Side-chain replacements in a minibinder against a PTS EIIA type-2 domain-containing protein

The target is a PTS EIIA type-2 domain-containing protein from Novibacillus thermophilus.

Target sequence: MLEDVLAPELIKLDVEVENWQEAVRQAGQLLIDHNHVEPRYVDAMVRMVEENGPYIVIDQGVAMPHARPEDGVKSLGLSLLRLSNPVNFGHDKNDPVKLVICLSSVDAEMHLNALRQLASILSDNENKQILLTGGKEAILEKVQEVSQI

Starting minibinder sequence: MKELLKKLEDKFFEVKEEDVEELVKSIVKELREEYSDEEIIDIFDEALWNIFDKIIKEGNYDFDKFKDEFDYYADLAEKIFDELKKVLKENQ

All complexes described here are computed models, and the binding outcomes are predictions drawn from them rather than measurements.

The first trial makes the replacement F81->S in the binder's fourth helix, where the phenylalanine rests against A108 and E109 of the target. The variant is expected to bind about as well as the starting design, which remains the running best. The serine only grazes E109, so the ring's contacts appear to contribute little.

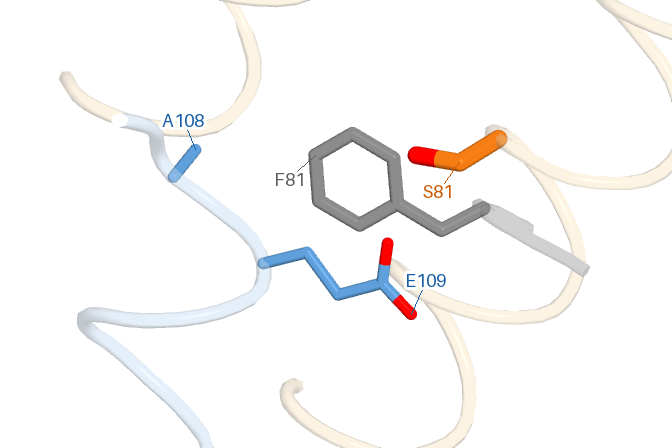
The replacement F81->S near target A108 and E109, with the old side chain in gray, the new one in orange and target residues in blue. Each close-up shows one of several predicted models, with close polar atoms joined by dashes; the text counts only contacts that most of the models share.

The second trial, E46->Q, alters a glutamate in the binder's third helix that lies just within reach of target R68. Predicted binding is essentially unchanged, and the glutamate is kept. Glutamine makes the same marginal contact, which suggests that the charge matters little while the residue is so loosely engaged.

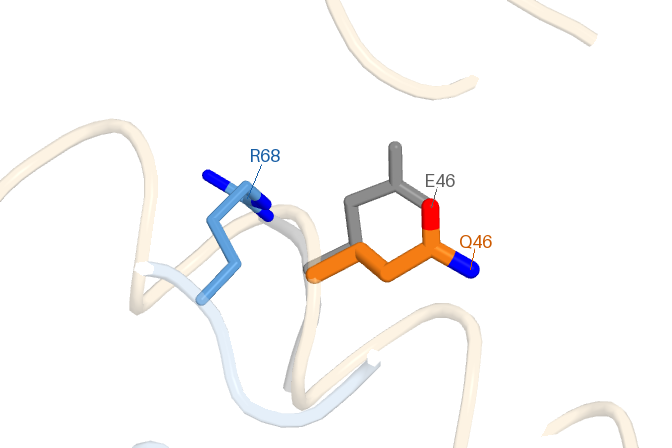
The replacement E46->Q beside target R68.

In the third trial, K67->Y replaces a fourth-helix lysine that lies against target S123. The design is expected to be neither a stronger nor a weaker binder, and the running best stands. The tyrosine reaches A119 as well as S123, and binder E46 and D71 form salt bridges with target R68 and R116. These additions bring no evident advantage, and the contacts do not show why.

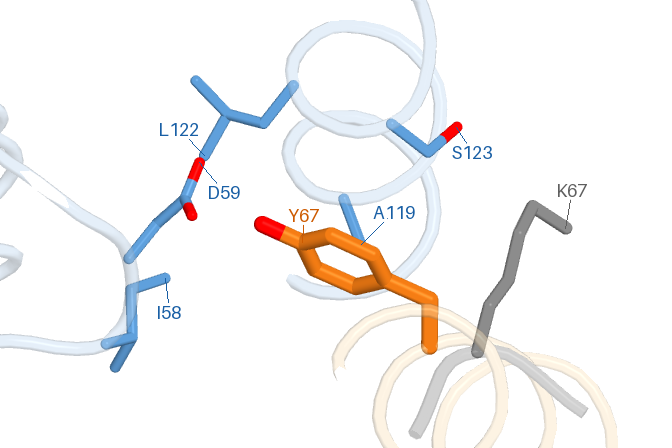
The replacement K67->Y, shown with target I58, D59, A119, L122 and S123.

The fourth trial introduces D75->W in the same helix, where the aspartate forms a salt bridge with target R116. This variant is expected to be a weaker binder and is set aside. The tryptophan finds no lasting partner on the target. The likely cost is the exchange of a complementary charge for a large hydrophobic ring with nothing to cover.

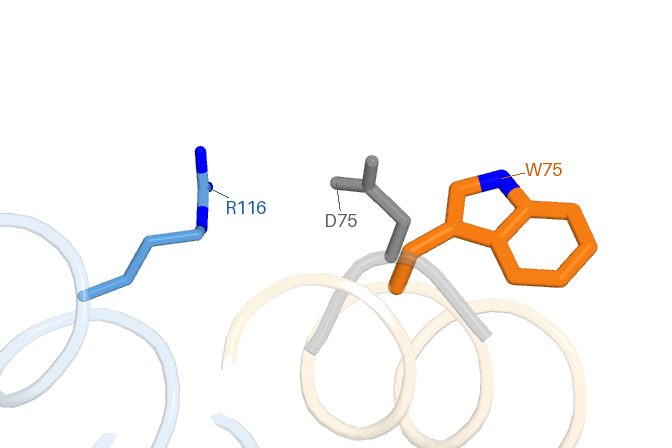
The replacement D75->W beside target R116.

The fifth trial, F52->I, concerns a third-helix phenylalanine in contact with target L112. The result is expected to be a stronger binder, and it becomes the running best. Although smaller, the isoleucine meets A108 and H111 in addition to L112, while binder F70 also comes against L112. A compact side chain branched at its beta carbon probably fits this face of the target helix more closely than a flat ring does.

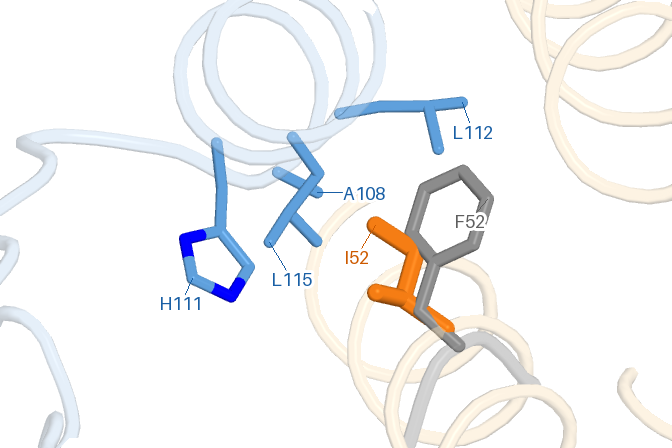
The replacement F52->I, shown with target A108, H111, L112 and L115.

The sixth trial applies K67->A to the design carrying I52, in which the lysine lies along target A119 and S120. Binding is expected to stay about the same, so the lysine is retained. Alanine makes only slight contact with A119. Since neither an aromatic ring nor a methyl group shifts the prediction, position 67 seems to depend little on its side chain.

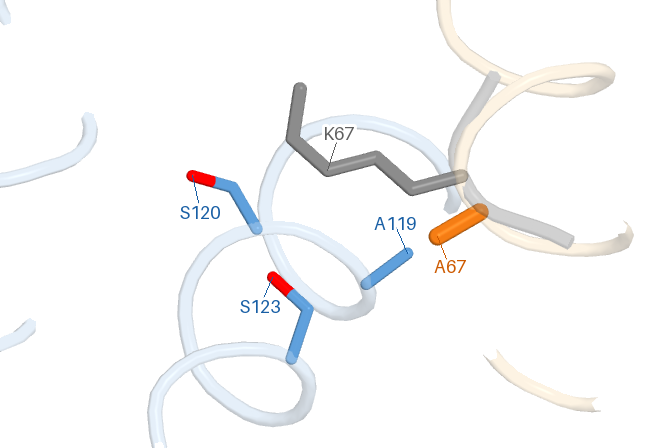
The replacement K67->A near target A119, S120 and S123.

In the seventh trial, I56->F changes a third-helix isoleucine of the binder that touches target Y55 in the running best. A stronger binder is expected, and F56 is carried forward together with I52. The ring keeps the contact with Y55 and extends to the target's I56, I58, H66 and L115. Elsewhere, binder L48 meets target A108 and L112, and binder K57 reaches target N52. The phenylalanine plausibly fills a largely hydrophobic recess between the target's loops and helix that isoleucine leaves partly empty.

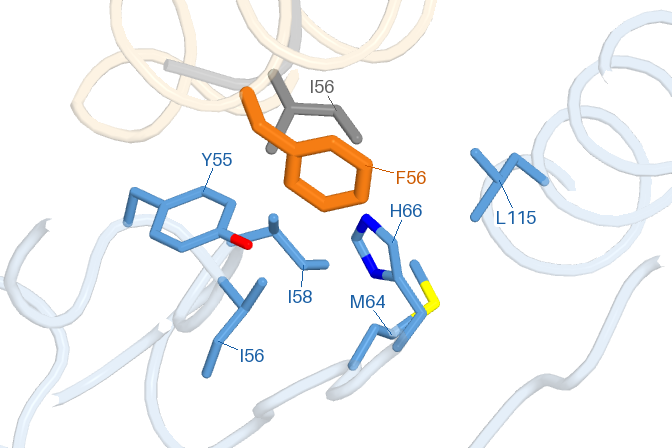
The replacement I56->F among target Y55, I56, I58, M64, H66 and L115.

The eighth trial makes the replacement A77->K in the fourth helix, where the alanine sits at the edge of contact with target E109 and L112. The variant is expected to be a much weaker binder and is not retained. The lysine presses against both residues but forms no salt bridge with E109, and binder F56 loses touch with target I56. A long side chain probably crowds this spot, and a charge beside the hydrophobic L112 may add to the penalty.

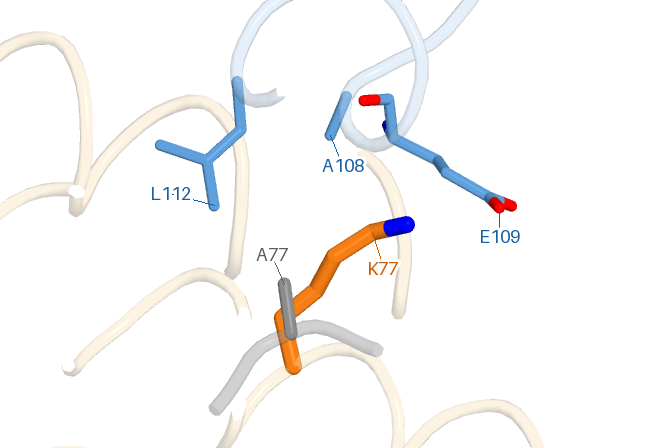
The replacement A77->K, shown with target A108, E109 and L112.

The ninth trial examines E46->W. In the running best, this binder glutamate forms a salt bridge with target R68 and also lies near the like charge of target E70. The design is expected to be a weaker binder, so E46 stays. Tryptophan lies against both R68 and E70, but its own ion pair is gone, as is the one between binder D53 and R68. Given that glutamine is tolerated in the starting design, the cost may come from placing a bulky ring on a charged surface and disturbing the pairings around R68, more than from losing the charge alone.

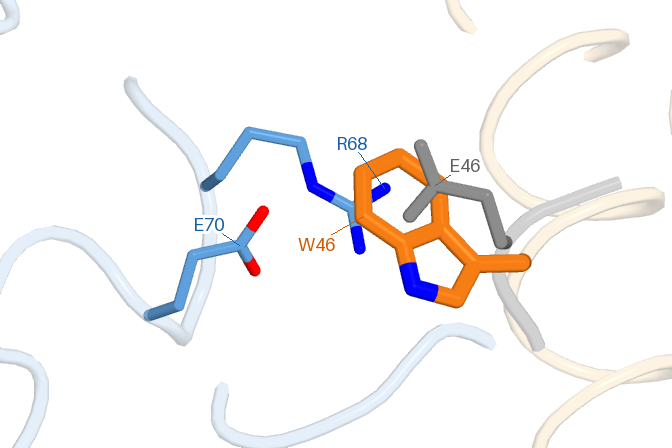
The replacement E46->W beside target R68 and E70.

The tenth trial, I52->L, exchanges the binder isoleucine that contacts target A108, H111 and L112 for its isomer. This design is expected to be a far weaker binder, and the running best is unchanged. Leucine keeps only the contact with L112, as phenylalanine does in the starting design, and the salt bridge from binder E46 to target R68 is also lost. Because leucine and isoleucine have the same size and similar hydrophobicity, shape is the likely explanation. Branching close to the backbone appears to let the side chain reach A108 and H111.

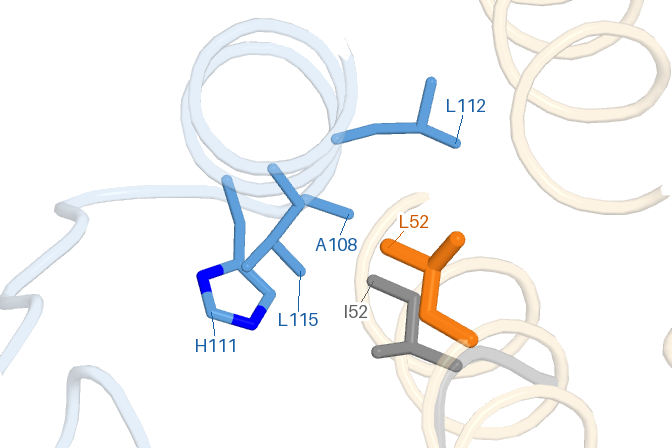
The replacement I52->L, shown with target A108, H111, L112 and L115.

In the eleventh trial, A77->M replaces the binder alanine that lightly brushes target E109 and L112. A weaker binder is expected, though the decline is smaller than with lysine, and the alanine is kept. Methionine settles against L112, an apparently suitable hydrophobic partner. That both a charged and an uncharged long side chain lower the prediction points to a shortage of room. Binder L48 loses its contacts with target A108 and L112 in both variants, but the accompanying changes cannot be separated from the effect of bulk itself.

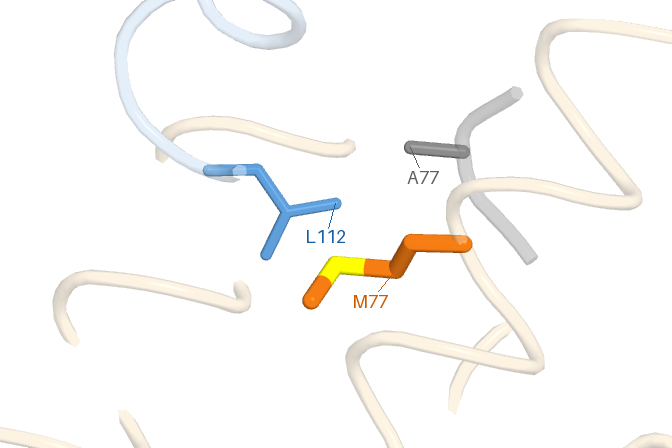
The replacement A77->M beside target L112.

The twelfth trial introduces D53->Y in the third helix, where the aspartate is salt-bridged to target R68. The variant is expected to bind about as well as the running best and is not adopted. The tyrosine lies against target M48 and R68, and this packing may make up for the lost ion pair. Binder L48 again parts from target A108 and L112, this time without a predicted cost, so that loss is a poor explanation for the earlier declines.

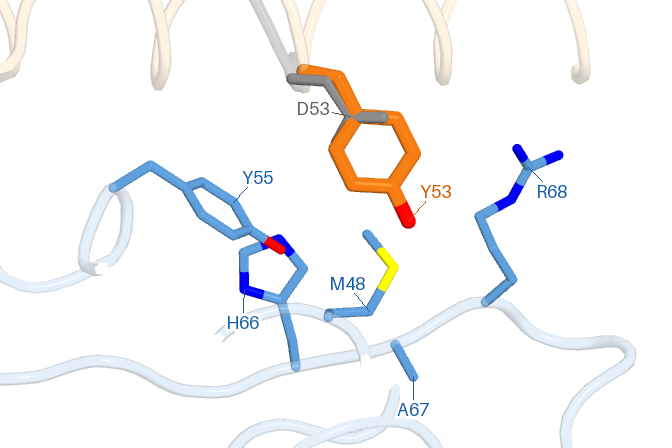
The replacement D53->Y among target M48, Y55, H66, A67 and R68.

The thirteenth trial, D53->E, lengthens the same binder partner of target R68 by one methylene group. No appreciable change in binding is expected, and D53 remains. The glutamate gives up the salt bridge and instead forms hydrogen bonds with target Y55 and H66. Position 53 seems to have several roughly equivalent ways of engaging the target.

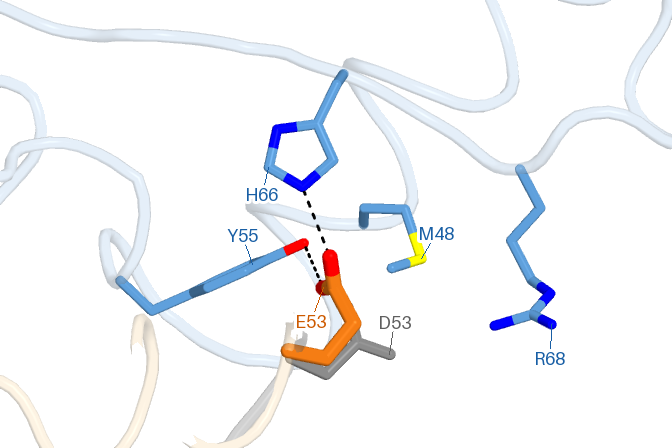
The replacement D53->E, shown with target M48, Y55, H66 and R68.

The fourteenth trial makes the replacement D45->Q in the third helix. The aspartate touches target D107, despite their like charges, and accepts a hydrogen bond from the backbone of target A108. The design is expected to be a comparable binder, which leaves the running best in place. Glutamine preserves both the contact and the hydrogen bond while removing the pairing of negative charges. The apparent repulsion is therefore probably minor, perhaps because water screens it.

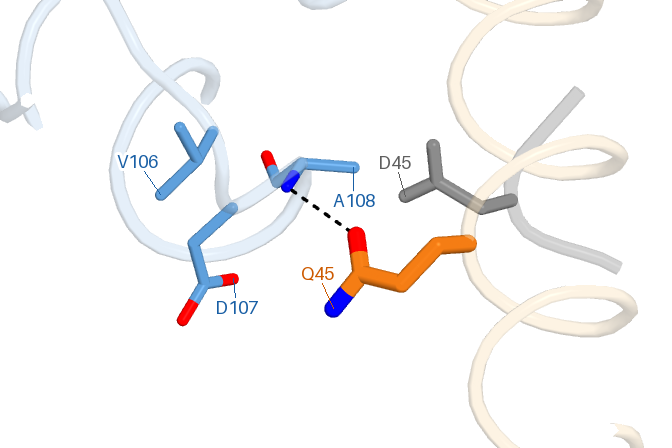
The replacement D45->Q near target V106, D107 and A108.

In the fifteenth trial, F70->I changes a fourth-helix phenylalanine that rests on target L115. The variant is expected to be a stronger binder and becomes the running best. The isoleucine touches R116 as well as L115, and N60 in the binder's loop comes against target Y55 and I58. The smaller side chain may let the helix and the adjoining loop settle more closely onto the target, although the contacts do not establish this.

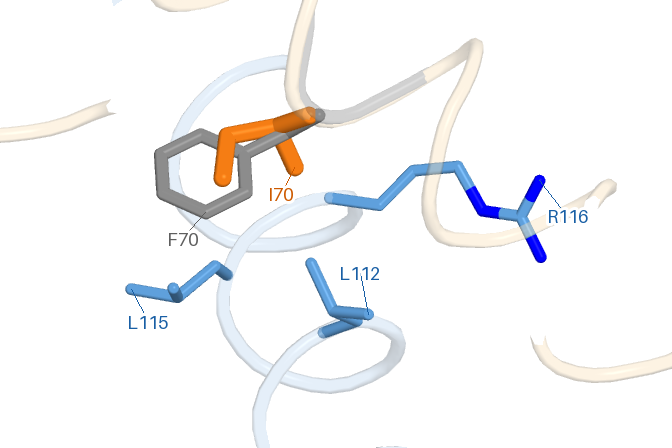
The replacement F70->I, shown with target L112, L115 and R116.

The best design overall combines F52->I, I56->F and F70->I. It is expected to be a much stronger binder than the starting design, and its interface is modelled with confidence.

Final minibinder sequence: MKELLKKLEDKFFEVKEEDVEELVKSIVKELREEYSDEEIIDIFDEALWNIIDKIFKEGNYDFDKFKDEIDYYADLAEKIFDELKKVLKENQ

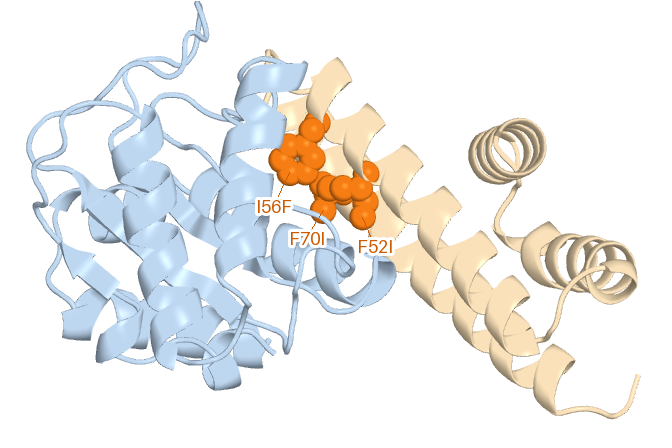
The whole final complex, with the target in pale blue, the binder in pale orange and the side chains that differ from the starting design as orange spheres.

For this target, the predictions favor hydrophobic side chains matched in shape to the helix running from A108 to S123 and the loops beside it. Binder position 52 does best with isoleucine against target A108, H111 and L112, and position 70 with isoleucine against L115 and R116. Position 56 benefits from a phenylalanine ring among the target's Y55, I56, I58, H66 and L115. Binder W49, against target R68, P69 and H111, and F63, against I58, A119 and L122, also make broad contacts, as does the loop at N60 and Y61 near target H91 to N94, but none of these is tested by replacement.

Around this core, the predictions favor an aspartate at binder position 75 to pair with target R116, a small residue at 77, and a polar residue such as glutamate at 46 near target R68. Positions 45, 53, 67 and 81 tolerate the alternatives tried, without a predicted gain. The choices to avoid are long side chains at 77, tryptophan at 46 or 75, and leucine in place of isoleucine at 52.